# Designing a nanobody against CKL_1410

The target is the UPF0102 protein CKL_1410 from Clostridium kluyveri.

Target sequence: MHSFNKDIGSLGEDIAKNYLNQIGYTVLERNFRCKVGEIDIIGKDGDYICFIEVKSRYGKLYGNPCESVNYPKRLKIYKAANIYMLRKKLFKFNFRFDVIEIIFNTYNDVPSIKLIKDAFQI

Starting nanobody, numbered sequentially along the chain: QVQLVESGGGLVQAGGSLRLSCAASGFNSRLGIRYWYRQAPGKEREWVAAILQFGPEAEYADSVKGRFTISRDNAKNTVYLQMNSLKPEDTAVYYCYVNIGREYWGQGTQVTVSA

A model of the two together, with the target as the first chain:
Amino acid sequence: MHSFNKDIGSLGEDIAKNYLNQIGYTVLERNFRCKVGEIDIIGKDGDYICFIEVKSRYGKLYGNPCESVNYPKRLKIYKAANIYMLRKKLFKFNFRFDVIEIIFNTYNDVPSIKLIKDAFQI
Amino acid sequence: QVQLVESGGGLVQAGGSLRLSCAASGFNSRLGIRYWYRQAPGKEREWVAAILQFGPEAEYADSVKGRFTISRDNAKNTVYLQMNSLKPEDTAVYYCYVNIGREYWGQGTQVTVSA
Repeated sequence: MHSFNKDIGSLGEDIAKNYLNQIGYTVLERNFRCKVGEIDIIGKDGDYICFIEVKSRYGKLYGNPCESVNYPKRLKIYKAANIYMLRKKLFKFNFRFDVIEIIFNTYNDVPSIKLIKDAFQI
Repeated sequence: QVQLVESGGGLVQAGGSLRLSCAASGFNSRLGIRYWYRQAPGKEREWVAAILQFGPEAEYADSVKGRFTISRDNAKNTVYLQMNSLKPEDTAVYYCYVNIGREYWGQGTQVTVSA
């Protein structure tokens, strides 16, 4: 029986989901798509609905700078988030945008994980 | 700076109508959702209605569905709440709300519905 290979984006999303659960998030949905945008992970952290962008990459050295989410991407995420809130009627909750980085390396199987809560606004 | 300014509240008898307005400035009001919330004395703030600013969608709390209509005029950066068939239980301070990564509330406008 052969396992299938995942690209680092798909693997990073799996790692992110597990990490978020470990630290007390409830993961509500993955890969939400609508006509105006998409969201990698939607979770709940206390009274917040969290719209989470997953960034996966290789990094060879400690200290690589975290790349911010550019404005066009932020707009797409924001629009998709608002559609999600409307469709699910989640109006008892506030919402925010988080970024989680999964940094793979070439010398072992243990990625670095960096969660930035409330990472951007519009 | 972000500002939301509500107007149109007042005293009205049961069965009457009011139209509330929420004028917005300091952000791109053509994105996201504009909300109406209300808070009656001694009660928690509750959601009333929401309207998408970039599509046709609107949603209502069950308690107001069929009586209230939310609408928008994007040219004026204004959202309206048409309140018909008002009941004493609709008495509350009505708030306009937006979330653009942070939440912003208007100062509120009082609606009082007498028997």

All structures here are computed, so every effect on binding is a prediction rather than a measurement.

## The loops facing target Y78, F91 and F95

What does A50->G + I100->L do to the starting design, our incumbent? Binder A50 rests against target F91, while binder I100 forms a backbone-to-backbone hydrogen bond with target I122. Predicted binding is essentially unchanged, and the incumbent stays. Glycine gives up the F91 contact, apparently at little cost, and leucine keeps the backbone bond.

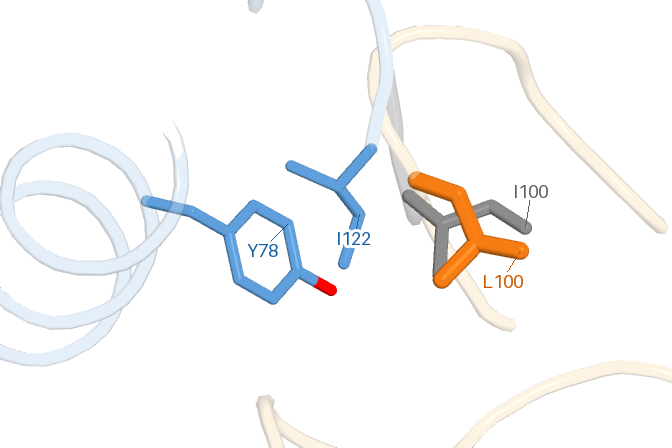
Binder I100->L beside target Y78 and I122, with the old side chain gray, the new one orange and target residues blue. Only one of the repeated predictions is pictured each time, with dashes for its possible hydrogen bonds; the discussion ignores those that don't recur across predictions.

How does L31->V + G32->L fare? In CDR1, L31 lies against target L75 and Y78, and G32 grazes target Y78 and N82. The variant is predicted to impair binding severely. No reliable bound arrangement emerges. Leucine may be too bulky for glycine's place, though that change is not tested alone.

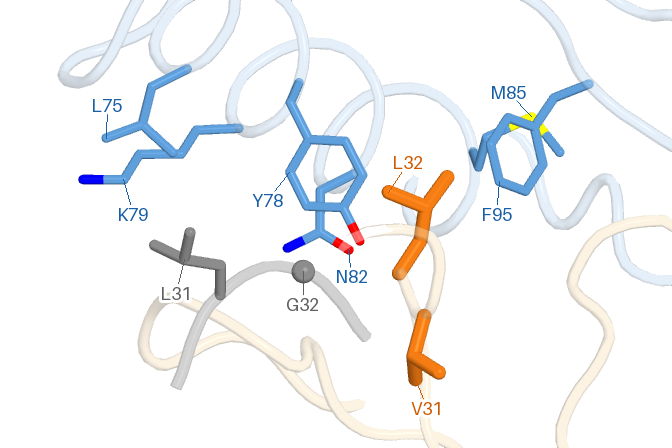
Binder L31->V + G32->L with target L75, Y78, K79 and N82.

What about G32->S + I100->L? Binder G32 skims target Y78 and N82, and binder I100 bonds to the backbone of target I122. This pair is predicted to impair binding. Serine settles against Y78, but the I122 bond disappears, and binder L52 and F54 lose target I83 and V36, respectively. In this setting, the local gain seems to cost a good fit elsewhere.

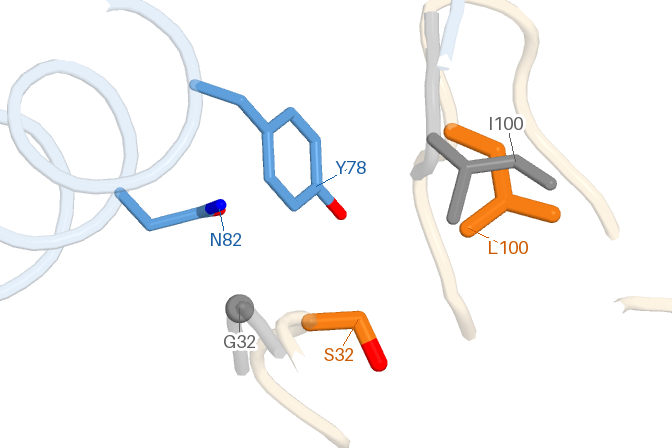
Binder G32->S + I100->L with target Y78 and N82.

What follows from N99->L + G101->I in CDR3? Binder N99 hydrogen-bonds to target Y78, N94 and the F95 backbone, while binder G101 brushes target F97, D118 and Q121. The variant is predicted to impair binding. Leucine still touches F95 but makes none of those bonds, and isoleucine finds no lasting partner. The lost polar contacts probably outweigh gains such as a salt bridge from binder E57 to target R87.

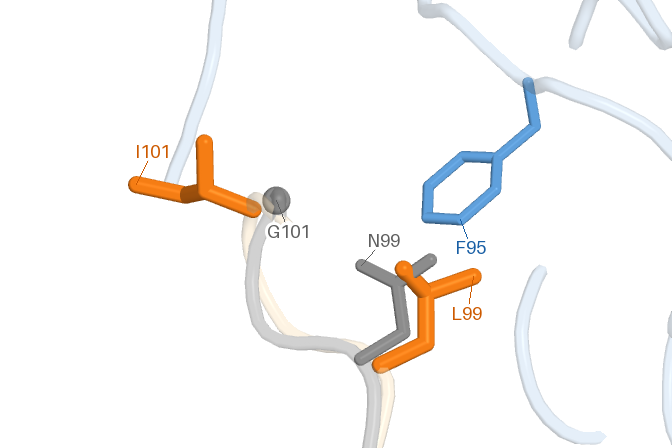
Binder N99->L + G101->I near target F95, with the old binder overlaid on the new pose.

## The target helix and its surroundings

How does the interface respond to I33->L + Y97->F? Binder I33 sits on target N82 and L86, and binder Y97 hydrogen-bonds to target N94. The variant is predicted to improve binding and becomes the incumbent. L33 keeps both contacts and adds a backbone hydrogen bond to N82, while F97, lacking a hydroxyl, only grazes N94. Leucine may seat the loop better against the helix, but either change could be responsible.

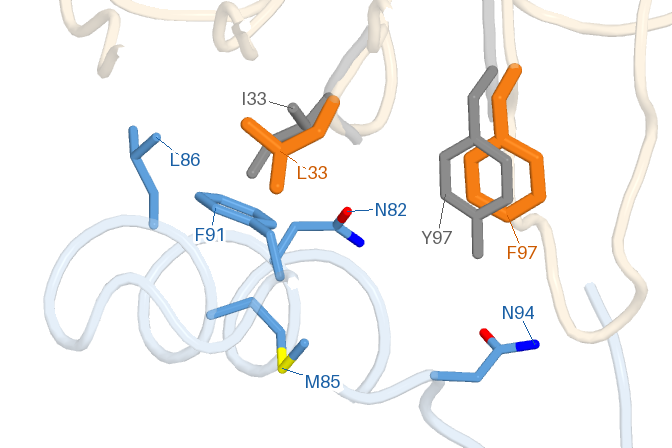
Binder I33->L + Y97->F with target N82, L86, F91 and N94.

What happens with the larger rings of Y35->W + I100->F? Binder Y35 contacts target F91, and binder I100 holds the backbone of target I122. Predicted binding stays about level, so neither change is kept. W35 additionally reaches target M85, and F100 lies against target Y78 and I122 with the backbone bond intact. The contacts do not explain why this extra packing brings no benefit.

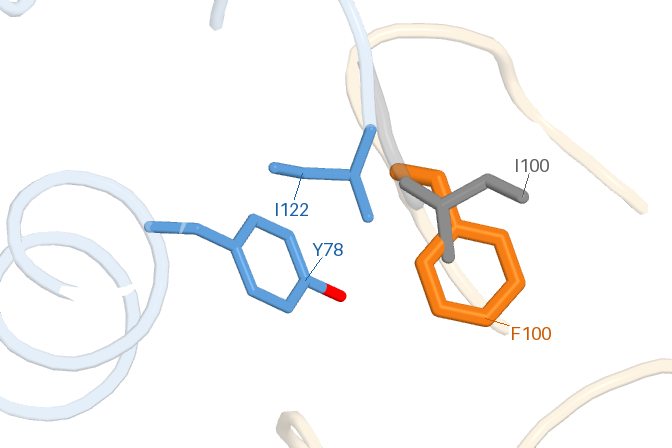
Binder I100->F with target Y78 and I122.

Does L31->V + G32->S make a difference? Binder L31 leans on target L75 and Y78, while binder G32 lightly meets target Y78 and N82. The variant is predicted to leave binding much the same, and the incumbent stands. V31 adds target K79 and a backbone hydrogen bond to N82, while serine makes only faint contact. Binder L33 loses its own bond to N82, so the exchange may cancel out.

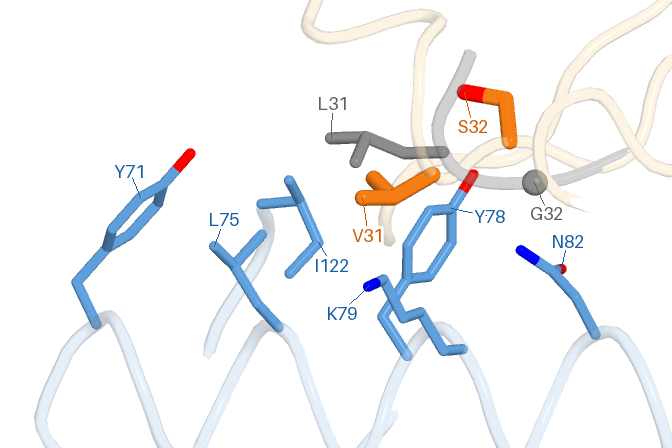
Binder L31->V + G32->S with target L75, Y78, K79 and N82.

Where does L31->T + G55->L lead? Binder L31 touches target L75 and Y78, whereas G55 in CDR2 has no consistent partner. The pair is predicted to improve binding, and both changes join the incumbent. T31 adds target K79 and takes over the backbone bond to target N82, as valine did. L55 reaches target I83, binder L52 gains target N82 and L86, and binder E57 pairs with target R87. Fuller coverage of the helix is a plausible cause, though neither change is isolated.

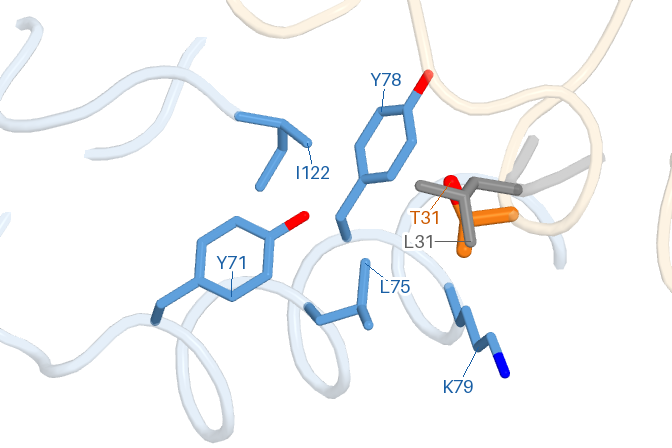
Binder L31->T with target Y71, L75, Y78 and K79.

## The CDR3 hydrogen bonds and the helix face

What is the effect of N99->D + I100->F? Binder N99 hydrogen-bonds to target Y78 and the F95 backbone, and binder I100 to the backbone of target I122. The variant is predicted to impair binding greatly. Both new residues touch the target, but the F95 and I122 bonds vanish, as does binder E103's bond to target N94. Since F100 was tolerated earlier, suspicion falls on aspartate, which adds a charge and lacks asparagine's side-chain hydrogen-bond donor.

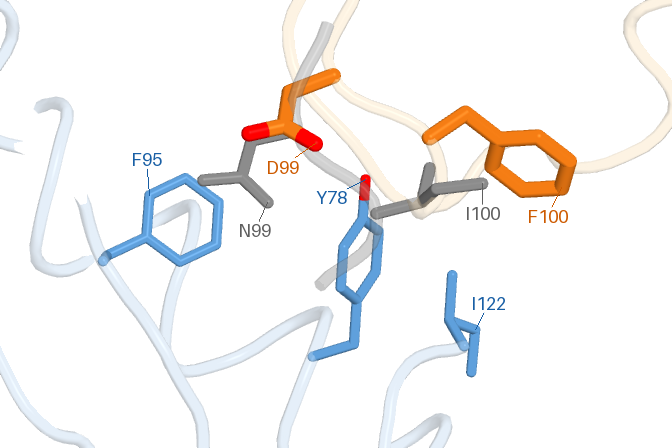
Binder N99->D + I100->F with target Y78, F95 and I122.

How does CDR2 take L52->T + L55->I? Binder L52 covers target N82, I83 and L86, and binder L55 also meets I83. These changes are predicted to impair binding. Isoleucine retains I83, but threonine scarcely reaches I83 and L86. Binder L33 and Y37 also lose interactions with target F91. The shorter, more polar threonine probably leaves this hydrophobic patch underfilled.

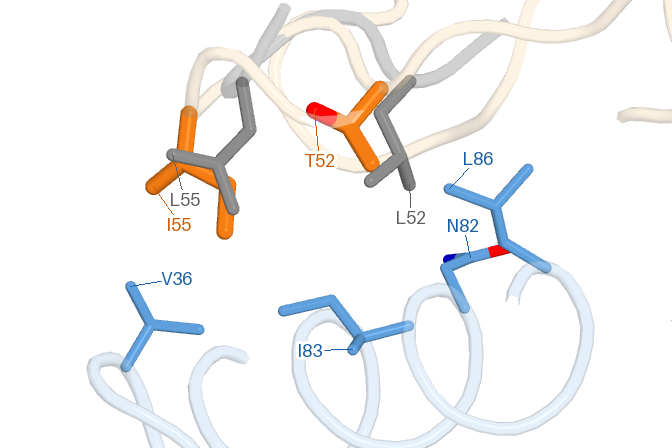
Binder L52->T + L55->I with target V36, N82, I83 and L86.

What comes of L33->V + G101->K? Binder L33 now spans target N82, L86 and F91, while binder G101 skims target F97, D118 and Q121. The variant is predicted to impair binding. Valine keeps only N82, and lysine merely brushes target I122, forming no salt bridge. Valine is likely too short to span the patch, although lysine may share the blame.

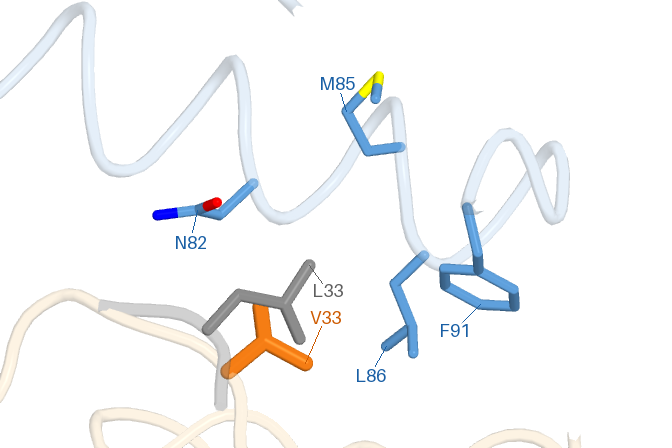
Binder L33->V with target N82, M85, L86 and F91.

What do the charges of T31->D + L33->K bring? Binder T31 contacts target L75, Y78, K79 and N82, and binder L33 contacts target N82, L86 and F91. The pair is predicted to impair binding. Aspartate forms a salt bridge with K79 and lysine hydrogen-bonds to N82, yet CDR3 loses its bonds to target Y78, F95 and I122. Those losses, and the cost of stripping water from charged groups, may exceed the gains.

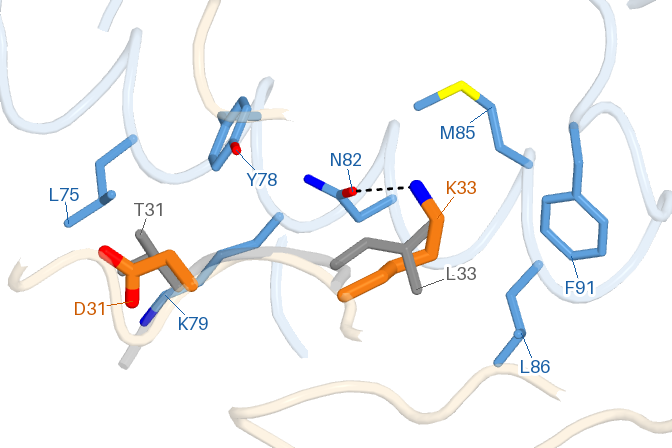
Binder T31->D + L33->K with target Y78, K79, N82, L86 and F91.

## The patches around target I83 and Y78

How does F54->N + N99->L compare with the incumbent? Binder F54 nestles against target V36, K79 and I83, and binder N99 bonds to target Y78 and F95. The variant is predicted to impair binding sharply. The nanobody shifts, N54 has no stable partner, L99 lies against target N94, and the backbone bond to target I122 breaks. Removing a hydrophobic anchor and a polar one together probably unseats the binder.

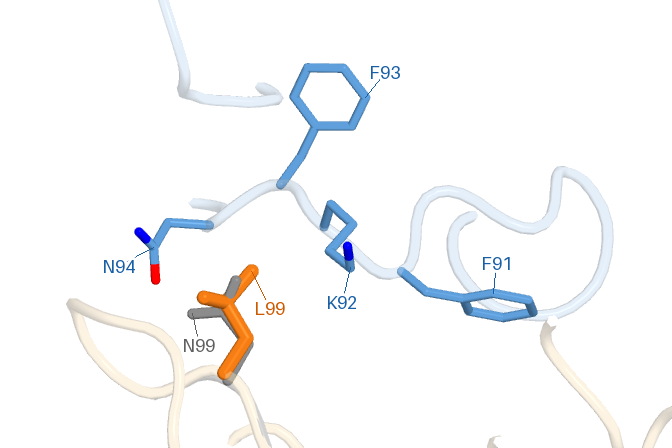
Binder N99->L near target F91, K92, F93 and N94, with the old binder overlaid on the new pose.

What results from F54->Y + E59->W? Binder F54 meets target V36, K79 and I83, while binder E59 touches target L86 and forms a salt bridge with target K89. This variant is predicted to impair binding severely. Its placement is too uncertain for contacts to be read. An awkward hydroxyl, tryptophan's bulk or the missing negative charge could each contribute.

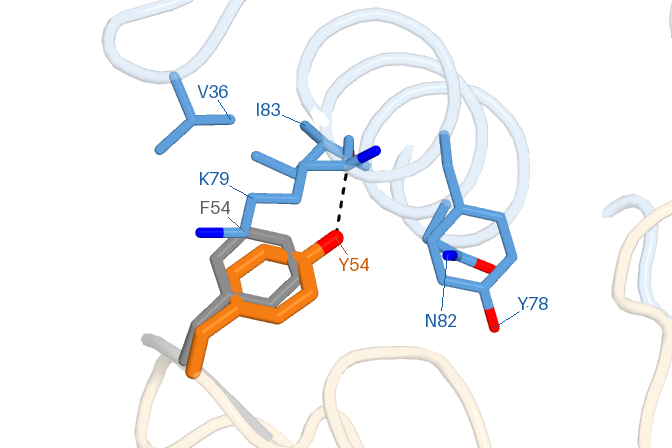
Binder F54->Y with target V36, K79, N82 and I83.

And L52->I + I100->P? Binder L52 lies across target N82, I83 and L86, and binder I100 bonds to the backbone of target I122. The combination is predicted to impair binding greatly. Isoleucine keeps the same partners, but proline loses contact, and neighbouring binder N99 loses its bonds to target Y78 and F95. Proline is the likelier cause, since it has no backbone NH and restricts the loop's shape.

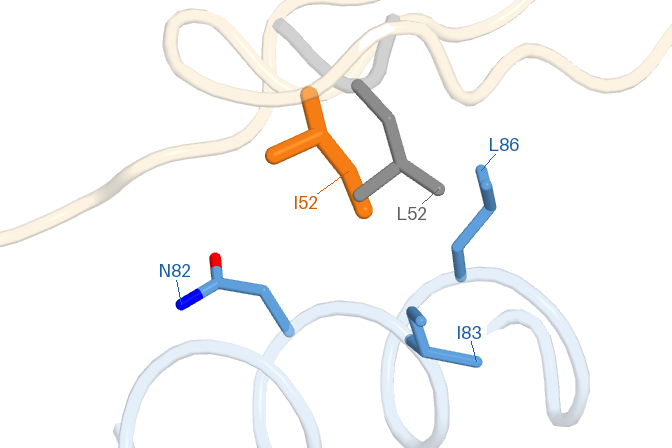
Binder L52->I with target N82, I83 and L86.

What does G32->S + I100->L do on the present incumbent? Binder G32 still grazes target Y78 and N82, and binder I100 still bonds to target I122. The variant is predicted to improve binding and becomes the incumbent. Both new residues press against Y78, serine hydrogen-bonds to it, and the I122 bond survives. Binder N99 also regains its bond to target N94. The same pair was unfavorable in the starting design, so the intervening changes probably let it fit without disturbing other contacts.

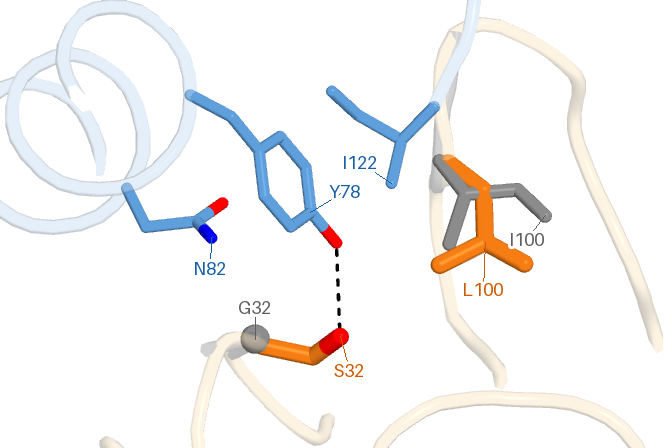
Binder G32->S + I100->L with target Y78, N82 and I122.

## The whole interface

The best design carries L31->T + G32->S + I33->L + G55->L + Y97->F + I100->L, which together are predicted to improve binding greatly over the start.

Final sequence: QVQLVESGGGLVQAGGSLRLSCAASGFNSRTSLRYWYRQAPGKEREWVAAILQFLPEAEYADSVKGRFTISRDNAKNTVYLQMNSLKPEDTAVYYCFVNLGREYWGQGTQVTVSA

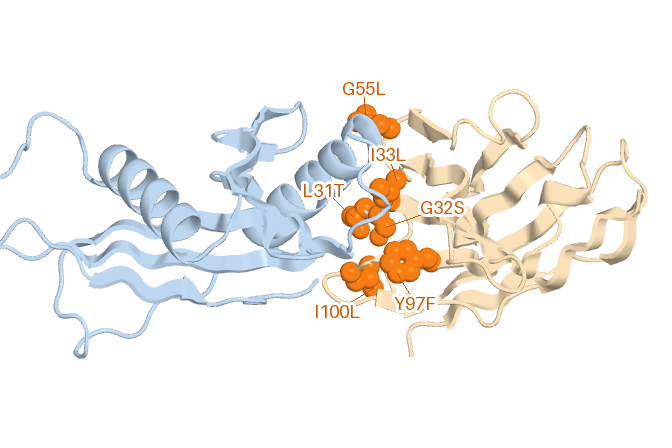
The final complex, with the target pale blue, the binder pale orange and side chains that differ from the start as orange spheres.

Along the target helix, the predictions favor threonine at binder position 31 and a small serine at 32, beside target Y78. They favor leucines at binder 33, 52 and 55, plus F54, to cover target N82, I83 and L86. Binder Y35, Y37 and W47 give target F91 aromatic neighbours, while acidic binder E57 complements target R87.

In CDR3, they favor a neutral amide at 99 beside target N94 and F95, and a hydrophobic residue at 100 that preserves the backbone bond to target I122.

Because changes come in pairs, the cautions are inferences. The predictions argue against bulk at binder 32, shorter side chains at 33 or 52, charges at 31 and 33 together, more polar replacements for F54, loss of N99 and proline at 100. Above all, they favor new contacts that leave the helix packing and CDR3's hold on the target in place.